Antibody variants against a STAS domain-containing protein

The target is a STAS domain-containing protein from Nitrospirota: MNNFSILSKTINGIVIFLPKGYVNDLGAENLEHACEEFLSKEMKKVVINFSEIQYINSIGASIFTGIVQKIAEHNGMLCFTNMKKVHSDVFEMLGITRHVKVFKEEKDAVNFLKESN

The starting antibody Fv, numbered sequentially along each chain (H: for heavy, L: for light, no prefix for the target), is: VH: QVQLVQSGAEVKKPGSSVKVSCKASGYTFSSYSIHWVRQAPGQGLEWMGIILPSVDKEYYNQRFKGRVTITADESTSTAYMELSSLRSEDTAVYYCARTSMKDSELQYWGQGTLVTVSS VL: DIVMTQTPLSLSVTPGQPASISCRSSQSLQDLKGNTYLHWYLQKPGQSPQLLIYKASNRASGVPDRFSGSGSGTDFTLKISRVEAEDVGVYYCMQSIIMPITFGQGTKLEIK

Co-folded model of the target and the binder:
Amino acid sequence: MNNFSILSKTINGIVIFLPKGYVNDLGAENLEHACEEFLSKEMKKVVINFSEIQYINSIGASIFTGIVQKIAEHNGMLCFTNMKKVHSDVFEMLGITRHVKVFKEEKDAVNFLKESN
Amino acid sequence: QVQLVQSGAEVKKPGSSVKVSCKASGYTFSSYSIHWVRQAPGQGLEWMGIILPSVDKEYYNQRFKGRVTITADESTSTAYMELSSLRSEDTAVYYCARTSMKDSELQYWGQGTLVTVSS
Amino acid sequence: DIVMTQTPLSLSVTPGQPASISCRSSQSLQDLKGNTYLHWYLQKPGQSPQLLIYKASNRASGVPDRFSGSGSGTDFTLKISRVEAEDVGVYYCMQSIIMPITFGQGTKLEIK
């Protein structure tokens, strides 16, 4: 079984996910479910930190389109941090990065979201 | 000038597969994504999937659930779409298309390939 | 998936008269930078689709200025100021803001 895990933490109404390992269909579905759980509790400011992601397959990347759409439906905000170029190129191809602010460091995304409504 | 030239029409039996080619010229093949779009007779346009040849990454419309495979051969500047387990409702004209720049509008279209699935 | 809804589904127009086609999306087609990913295509009988308008309002190269596009967010309009015989075909709106790409149902334009 591939090692995949999700660490999550909250800071002032902001949820930060730190997925680790292989993001395939199961990994991305787990992340989607975790995100939906926090959205149901009205936590609509979400950060996904890519620093511990080893690999994202095409099915895993496509599930991110669902995550983006779900957050948009709740009028939430989504940021990505610590992306490698290969992952950002795929997400740009899929249109995901058109809906997401991308920061180099997690702290910058948190600061941005703290100042937003 | 950018051109996309597709393989010729095919007649297929239900349960078989078809592989349509799309030969690109007039640009750096690996720099742009290739999309596949089909159109059943008298119907609208249905997007099937995309490939970005430079990183060999593809994404499929989930409505085809495992029946479509999109590949690219950089050495011949040719993209391919294979549709398996054919049904009569797969009878359609299949188009390849290239974006203008950054995954925006589909500016350049192939001439289309008619695939007829009949018993 | 983003649902694209065109109205009307067919038009019959006297030559020289205007035509207007509406396209509505189930979600905004505008990115965070304000760019809009709504495009219009014409498919003439027996031909591949051809790009008319990109990013809501920009005419593609070679497209006559009687074609114009407008709208933002979720509501978009294609207008033809004076319909000509060569404009016959099916018009599609398309969103490309996020995969999967989706099209409107098409609007068939005919000459009366």

All structures and outcomes here are computed predictions, and none has been measured.

1. What happens with L:Y37V, which replaces a CDR-L1 tyrosine lying against the target's R98? The variant is predicted to bind worse than the starting design, which remains the incumbent. It has no reliable pose from which to read contacts, but valine is probably too short to cover the arginine as an aromatic ring can.

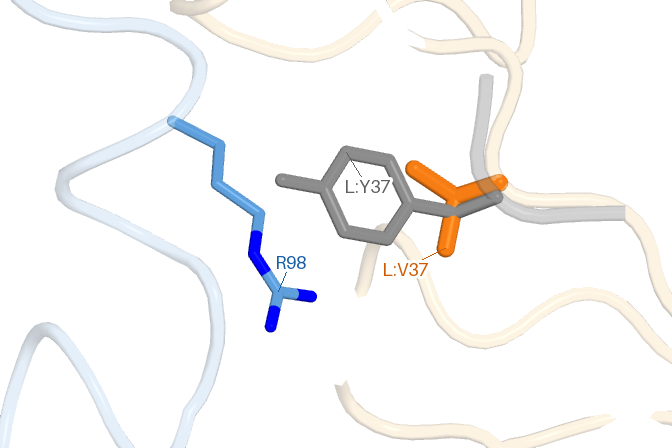
L:Y37V is overlaid on the earlier pose near R98, with the old side chain gray, the new one orange and the target blue. Dashes in these pictures mark polar contacts in a single prediction; the description keeps to bonds found in a majority of the models.

2. How does L:S96T fare, at a CDR-L3 serine whose backbone hydrogen-bonds to R98? The predicted effect is negative, and serine stays. The antibody cannot be placed with confidence, so the contacts do not explain the cost of the extra methyl group.

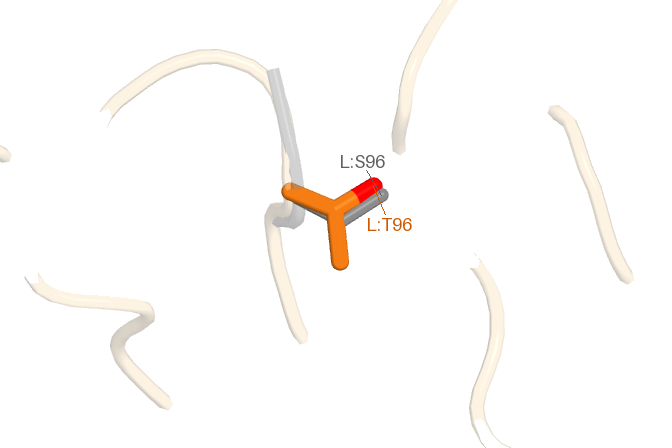
L:S96T is overlaid on the earlier pose, with no target residue close enough to draw.

3. Next door, L:I97 touches R98 and H99 and hydrogen-bonds to R98 through its backbone, so what does L:I97Y do? This mutation is expected to reduce affinity and is dropped. The resulting pose is uncertain, though a long, flat ring may fit this target loop less well than compact isoleucine.

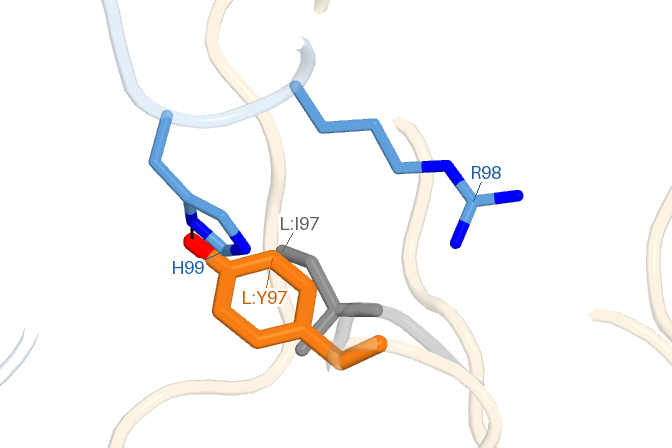
L:I97Y is shown with the target's R98 and H99.

4. What follows from L:I98V, which trims a CDR-L3 side chain in contact with T65, V68, G95 and I96? The variant scores below the incumbent. No dependable pose emerges, and one possible reason is that valine lacks the reach to fill the space among these residues.

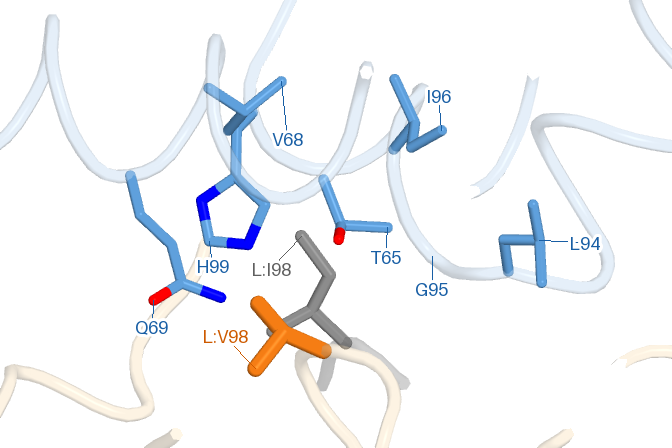
L:I98V is overlaid on the earlier pose among target residues including T65, V68, G95 and I96.

5. What is the effect of L:D31Q, where a CDR-L1 aspartate rests against R98? The variant is expected to be a weaker binder, so aspartate is retained. Its placement on the target is unresolved, but glutamine removes a negative charge that plausibly complements the positive arginine.

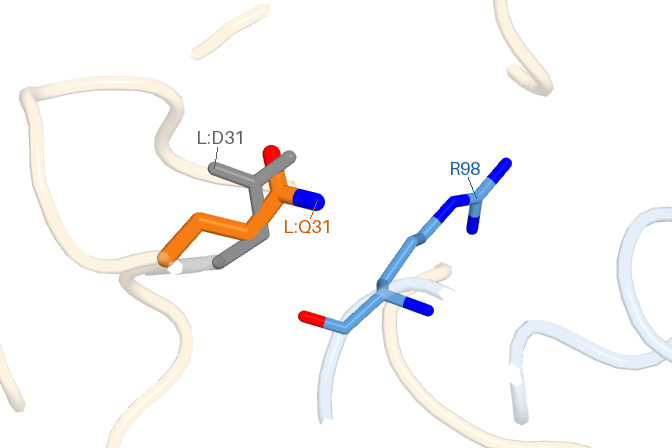
L:D31Q is overlaid on the earlier pose beside the target's R98.

6. On the heavy chain, how does H:K57F perform, replacing a CDR-H2 lysine that touches V90? It is predicted to bind far better and becomes the incumbent. Phenylalanine keeps the V90 contact and adds the target's N57, S58, M93 and L94, while L:L32 loses touch with K101. V90, M93 and L94 form a hydrophobic patch on a helix, and a nonpolar ring probably covers it well without the cost of burying a charge.

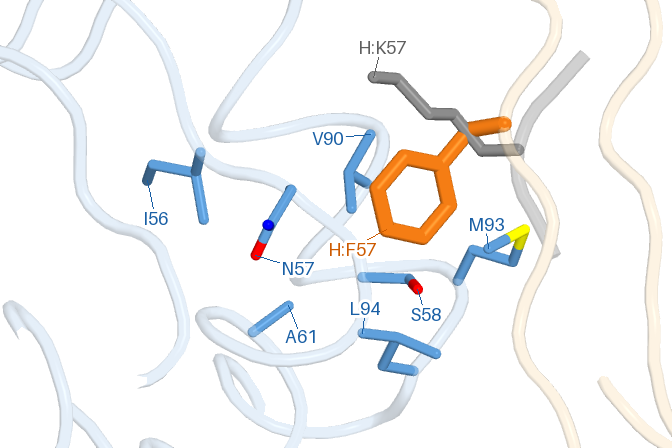
H:K57F is shown with target residues including N57, S58, V90, M93 and L94.

7. With H:F57 in place, what does L:S96T do to the serine whose backbone bonds to R98? Predicted binding is about the same, and the incumbent stands. Threonine makes the same hydrogen bond, as suits an interaction that uses the main chain. The contrast with step 2 suggests that tolerance for this mutation depends on how well the rest of the interface is anchored.

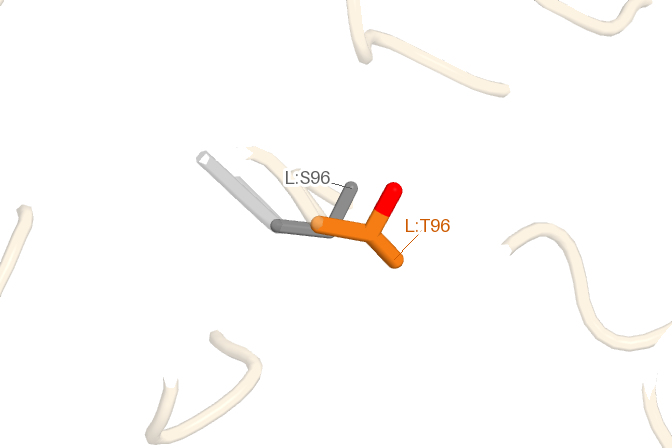
L:S96T is shown with no target residue near enough to appear.

8. L:L32 in CDR-L1 pairs backbone to backbone with R98 and lies against H99 and V100, so what comes of L:L32Q? The predicted effect is negative, and leucine stays. Glutamine hydrogen-bonds to the backbone of H99 and touches K101, but the R98 bond and the earlier packing are gone. The new polar contact apparently cannot make up for leucine's fit along the loop.

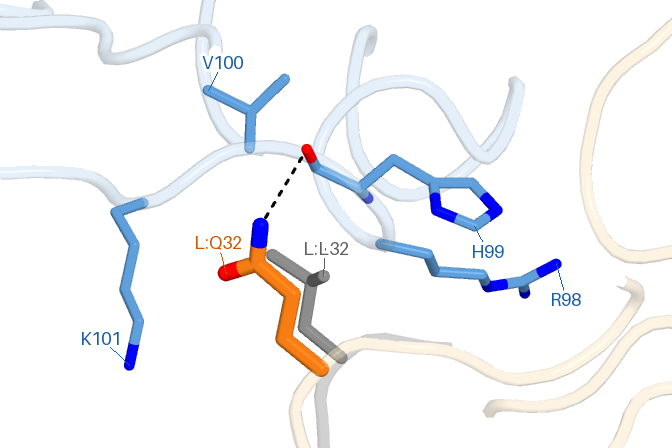
L:L32Q is shown along the target's R98, H99, V100 and K101.

9. What about L:I98L, at an isoleucine that touches only T65 in the incumbent? The variant scores roughly level, and the mutation is not carried forward. Leucine meets T65, Q69, G95 and I96, yet this wider reach brings no predicted gain. Together with step 4, this may mean that size matters more than branching here, although the two mutations are made in different backgrounds.

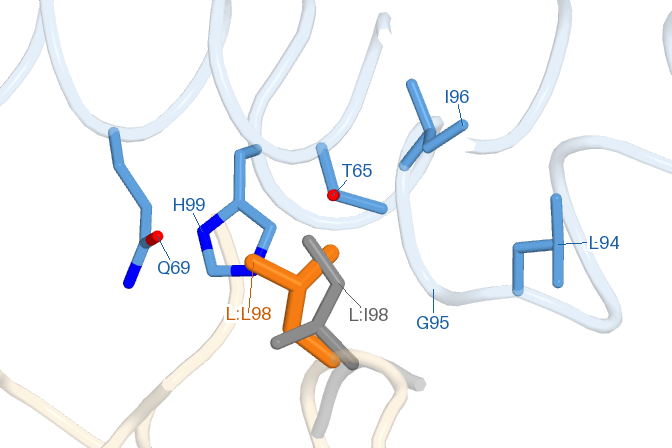
L:I98L is shown with target residues including T65, Q69, G95 and I96.

10. How does L:I97Y fare in this incumbent, where isoleucine still contacts R98 and H99? The variant is predicted to bind worse, as in step 3. Tyrosine preserves both contacts and the backbone hydrogen bond to R98, so the contacts alone leave the decline unexplained.

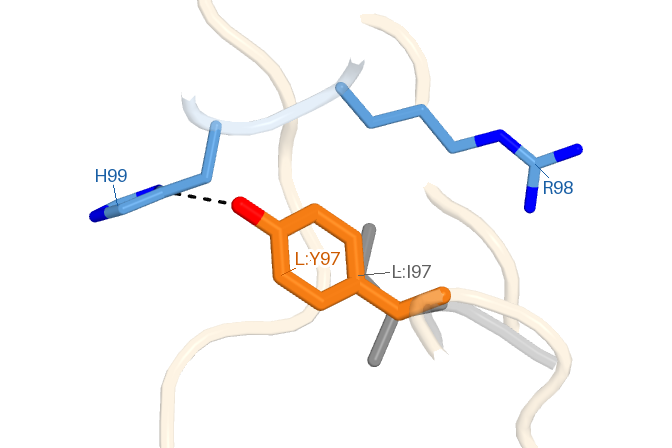
L:I97Y is shown next to the target's R98 and H99.

11. What does H:V55Y do at a CDR-H2 valine that sits against V86? It is expected to enhance affinity, and it joins H:K57F in the incumbent. Tyrosine still touches V86 and also reaches D89, packing against it and forming a hydrogen bond. The likely advantage is that a ring tipped with a hydroxyl suits a stretch of helix where nonpolar and acidic side chains lie together.

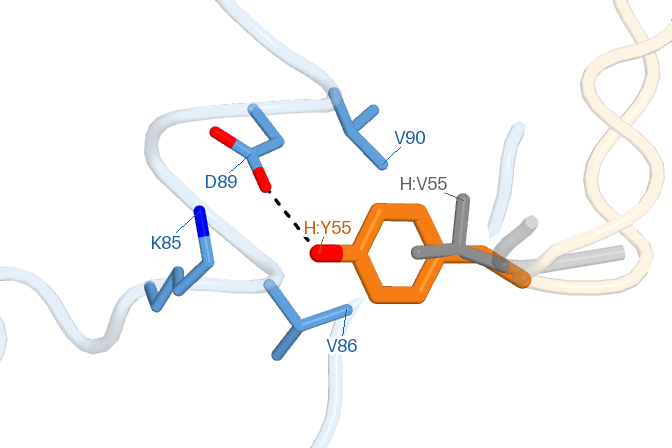
H:V55Y is shown with the target's K85, V86, D89 and V90.

12. H:F57 now contacts S58, V90, M93 and L94, so what happens with H:F57R? The variant scores below the incumbent and is set aside. Arginine only grazes I56, V86 and H87, while nearby H:Y59 trades its contact with S62 for one with V90. Like the original lysine, a charged side chain seems poorly matched to the hydrophobic patch.

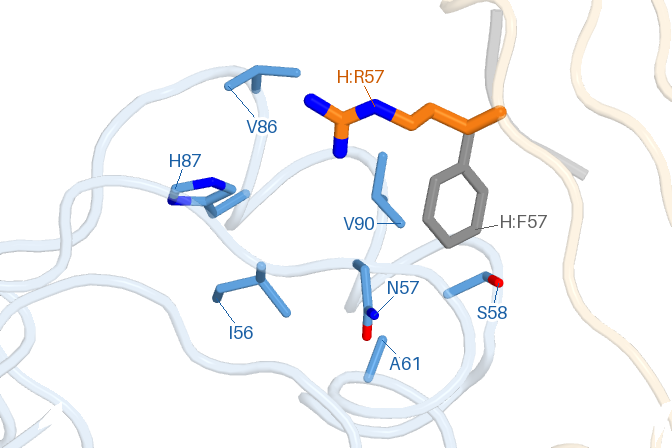
H:F57R is shown with target residues including I56, V86, H87 and V90.

13. And what of H:F57H, which puts a different ring in place of that same phenylalanine? This variant is expected to be a weaker binder, so phenylalanine remains. Histidine hydrogen-bonds to the backbone of I56 and touches the target's N57 and V90, but gives up S58, M93 and L94. Aromatic character alone appears insufficient, with the patch favoring the larger, less polar ring.

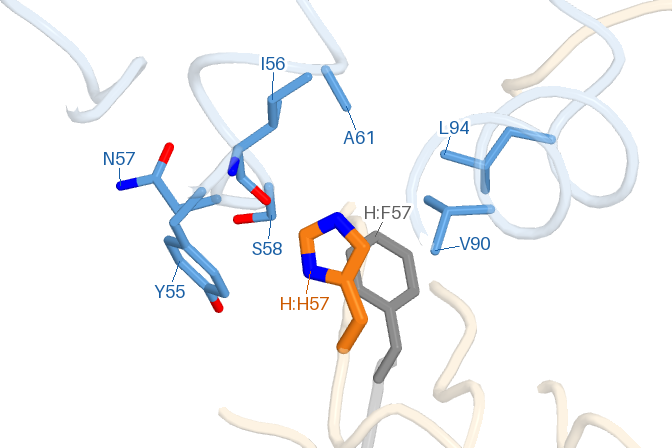
H:F57H is shown with target residues including I56, N57, V90 and L94.

14. What comes of H:S33V, at a CDR-H1 serine with no consistent target contact? The predicted effect is positive, and the mutation enters the incumbent. Valine reaches M93, which H:I50 and H:L52 also touch, and so probably extends the nonpolar pocket around that methionine. Across the interface, the backbone of L:Q30 gains a hydrogen bond to H99, which may also contribute.

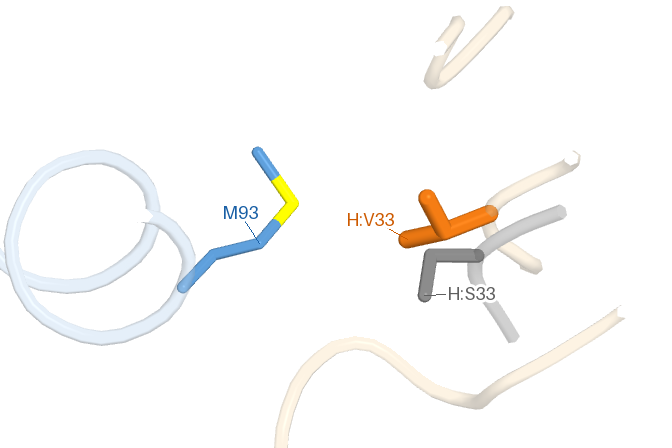
H:S33V is shown beside the target's M93.

15. L:M99 in CDR-L3 lies against L94 and shares a backbone-to-backbone hydrogen bond with it, so how does L:M99Y perform? It is predicted to bind worse, and methionine stays. Tyrosine keeps both interactions, but H:V33 loses its contact with M93. The stiffer, bulkier side chain may disturb the neighboring heavy-chain packing.

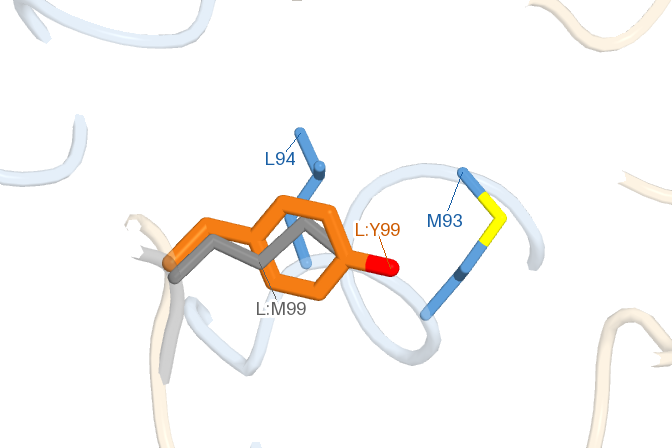
L:M99Y is shown with the target's M93 and L94.

16. What does L:M99W do in place of the same methionine against L94? The variant scores far below the incumbent. Tryptophan still touches L94 but loses the backbone bond. H:I50 also parts from M93 and the bond from L:Q30 to H99 disappears, although H:F57 picks up A61. Both rings tried here seem to crowd a site that flexible methionine fits, with the larger causing more disruption.

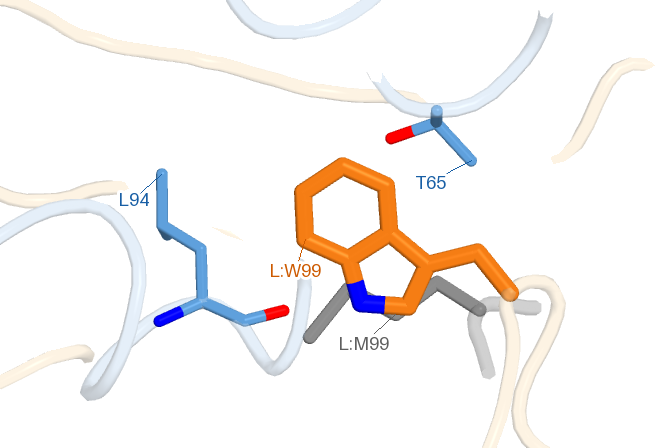
L:M99W is shown near the target's T65 and L94, with the old binder overlaid on the new pose.

17. What is the effect of L:D31R, which reverses the charge of the aspartate resting against R98? It is expected to reduce affinity greatly and is not kept. No trustworthy pose results, but repulsion between the two arginines is a plausible cause. That reading agrees with step 5, where removing the negative charge is also unfavorable.

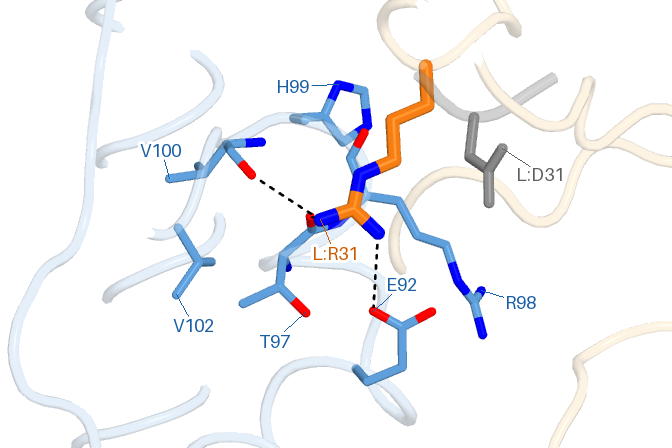
L:D31R is shown with target residues including E92, T97, R98 and H99.

The best design overall carries H:S33V, H:V55Y and H:K57F. It is predicted to bind far better than the start, and its interface is modelled with moderate confidence. Its sequence is: VH: QVQLVQSGAEVKKPGSSVKVSCKASGYTFSSYVIHWVRQAPGQGLEWMGIILPSYDFEYYNQRFKGRVTITADESTSTAYMELSSLRSEDTAVYYCARTSMKDSELQYWGQGTLVTVSS VL: DIVMTQTPLSLSVTPGQPASISCRSSQSLQDLKGNTYLHWYLQKPGQSPQLLIYKASNRASGVPDRFSGSGSGTDFTLKISRVEAEDVGVYYCMQSIIMPITFGQGTKLEIK

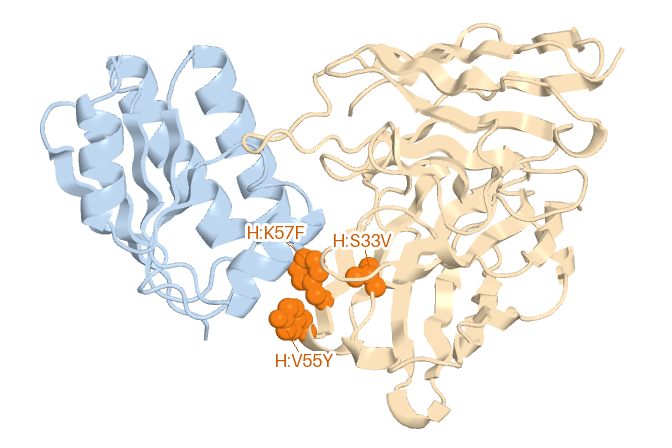
The final complex has the target in pale blue and the binder in pale orange, with H:S33V, H:V55Y and H:K57F as orange spheres.

What does this target want from a binder? The predictions favor nonpolar cover for the helical patch of V90, M93 and L94. Phenylalanine at H:57 gives the largest gain, while valine at H:33 joins H:I50 and H:L52 around M93. At the edge of the patch, tyrosine at H:55 suits V86 and D89, and a flexible methionine at L:99 fits against L94 while keeping its backbone bond.

On the loop around R98 and H99, the predictions favor keeping the light chain as it is, with acidic L:D31, aromatic L:Y37, aliphatic L:L32 and L:I97, and the backbone hydrogen bonds to R98. Once H:F57 is present, threonine at L:96 and leucine at L:98 are tolerated without benefit. The predictions disfavor charged or polar side chains at H:57, glutamine at L:32, tyrosine at L:97 and shortening L:Y37 or L:I98 to valine. They also disfavor bulky rings at L:99 and loss of the negative charge at L:31, with tryptophan at the former and arginine at the latter faring worst.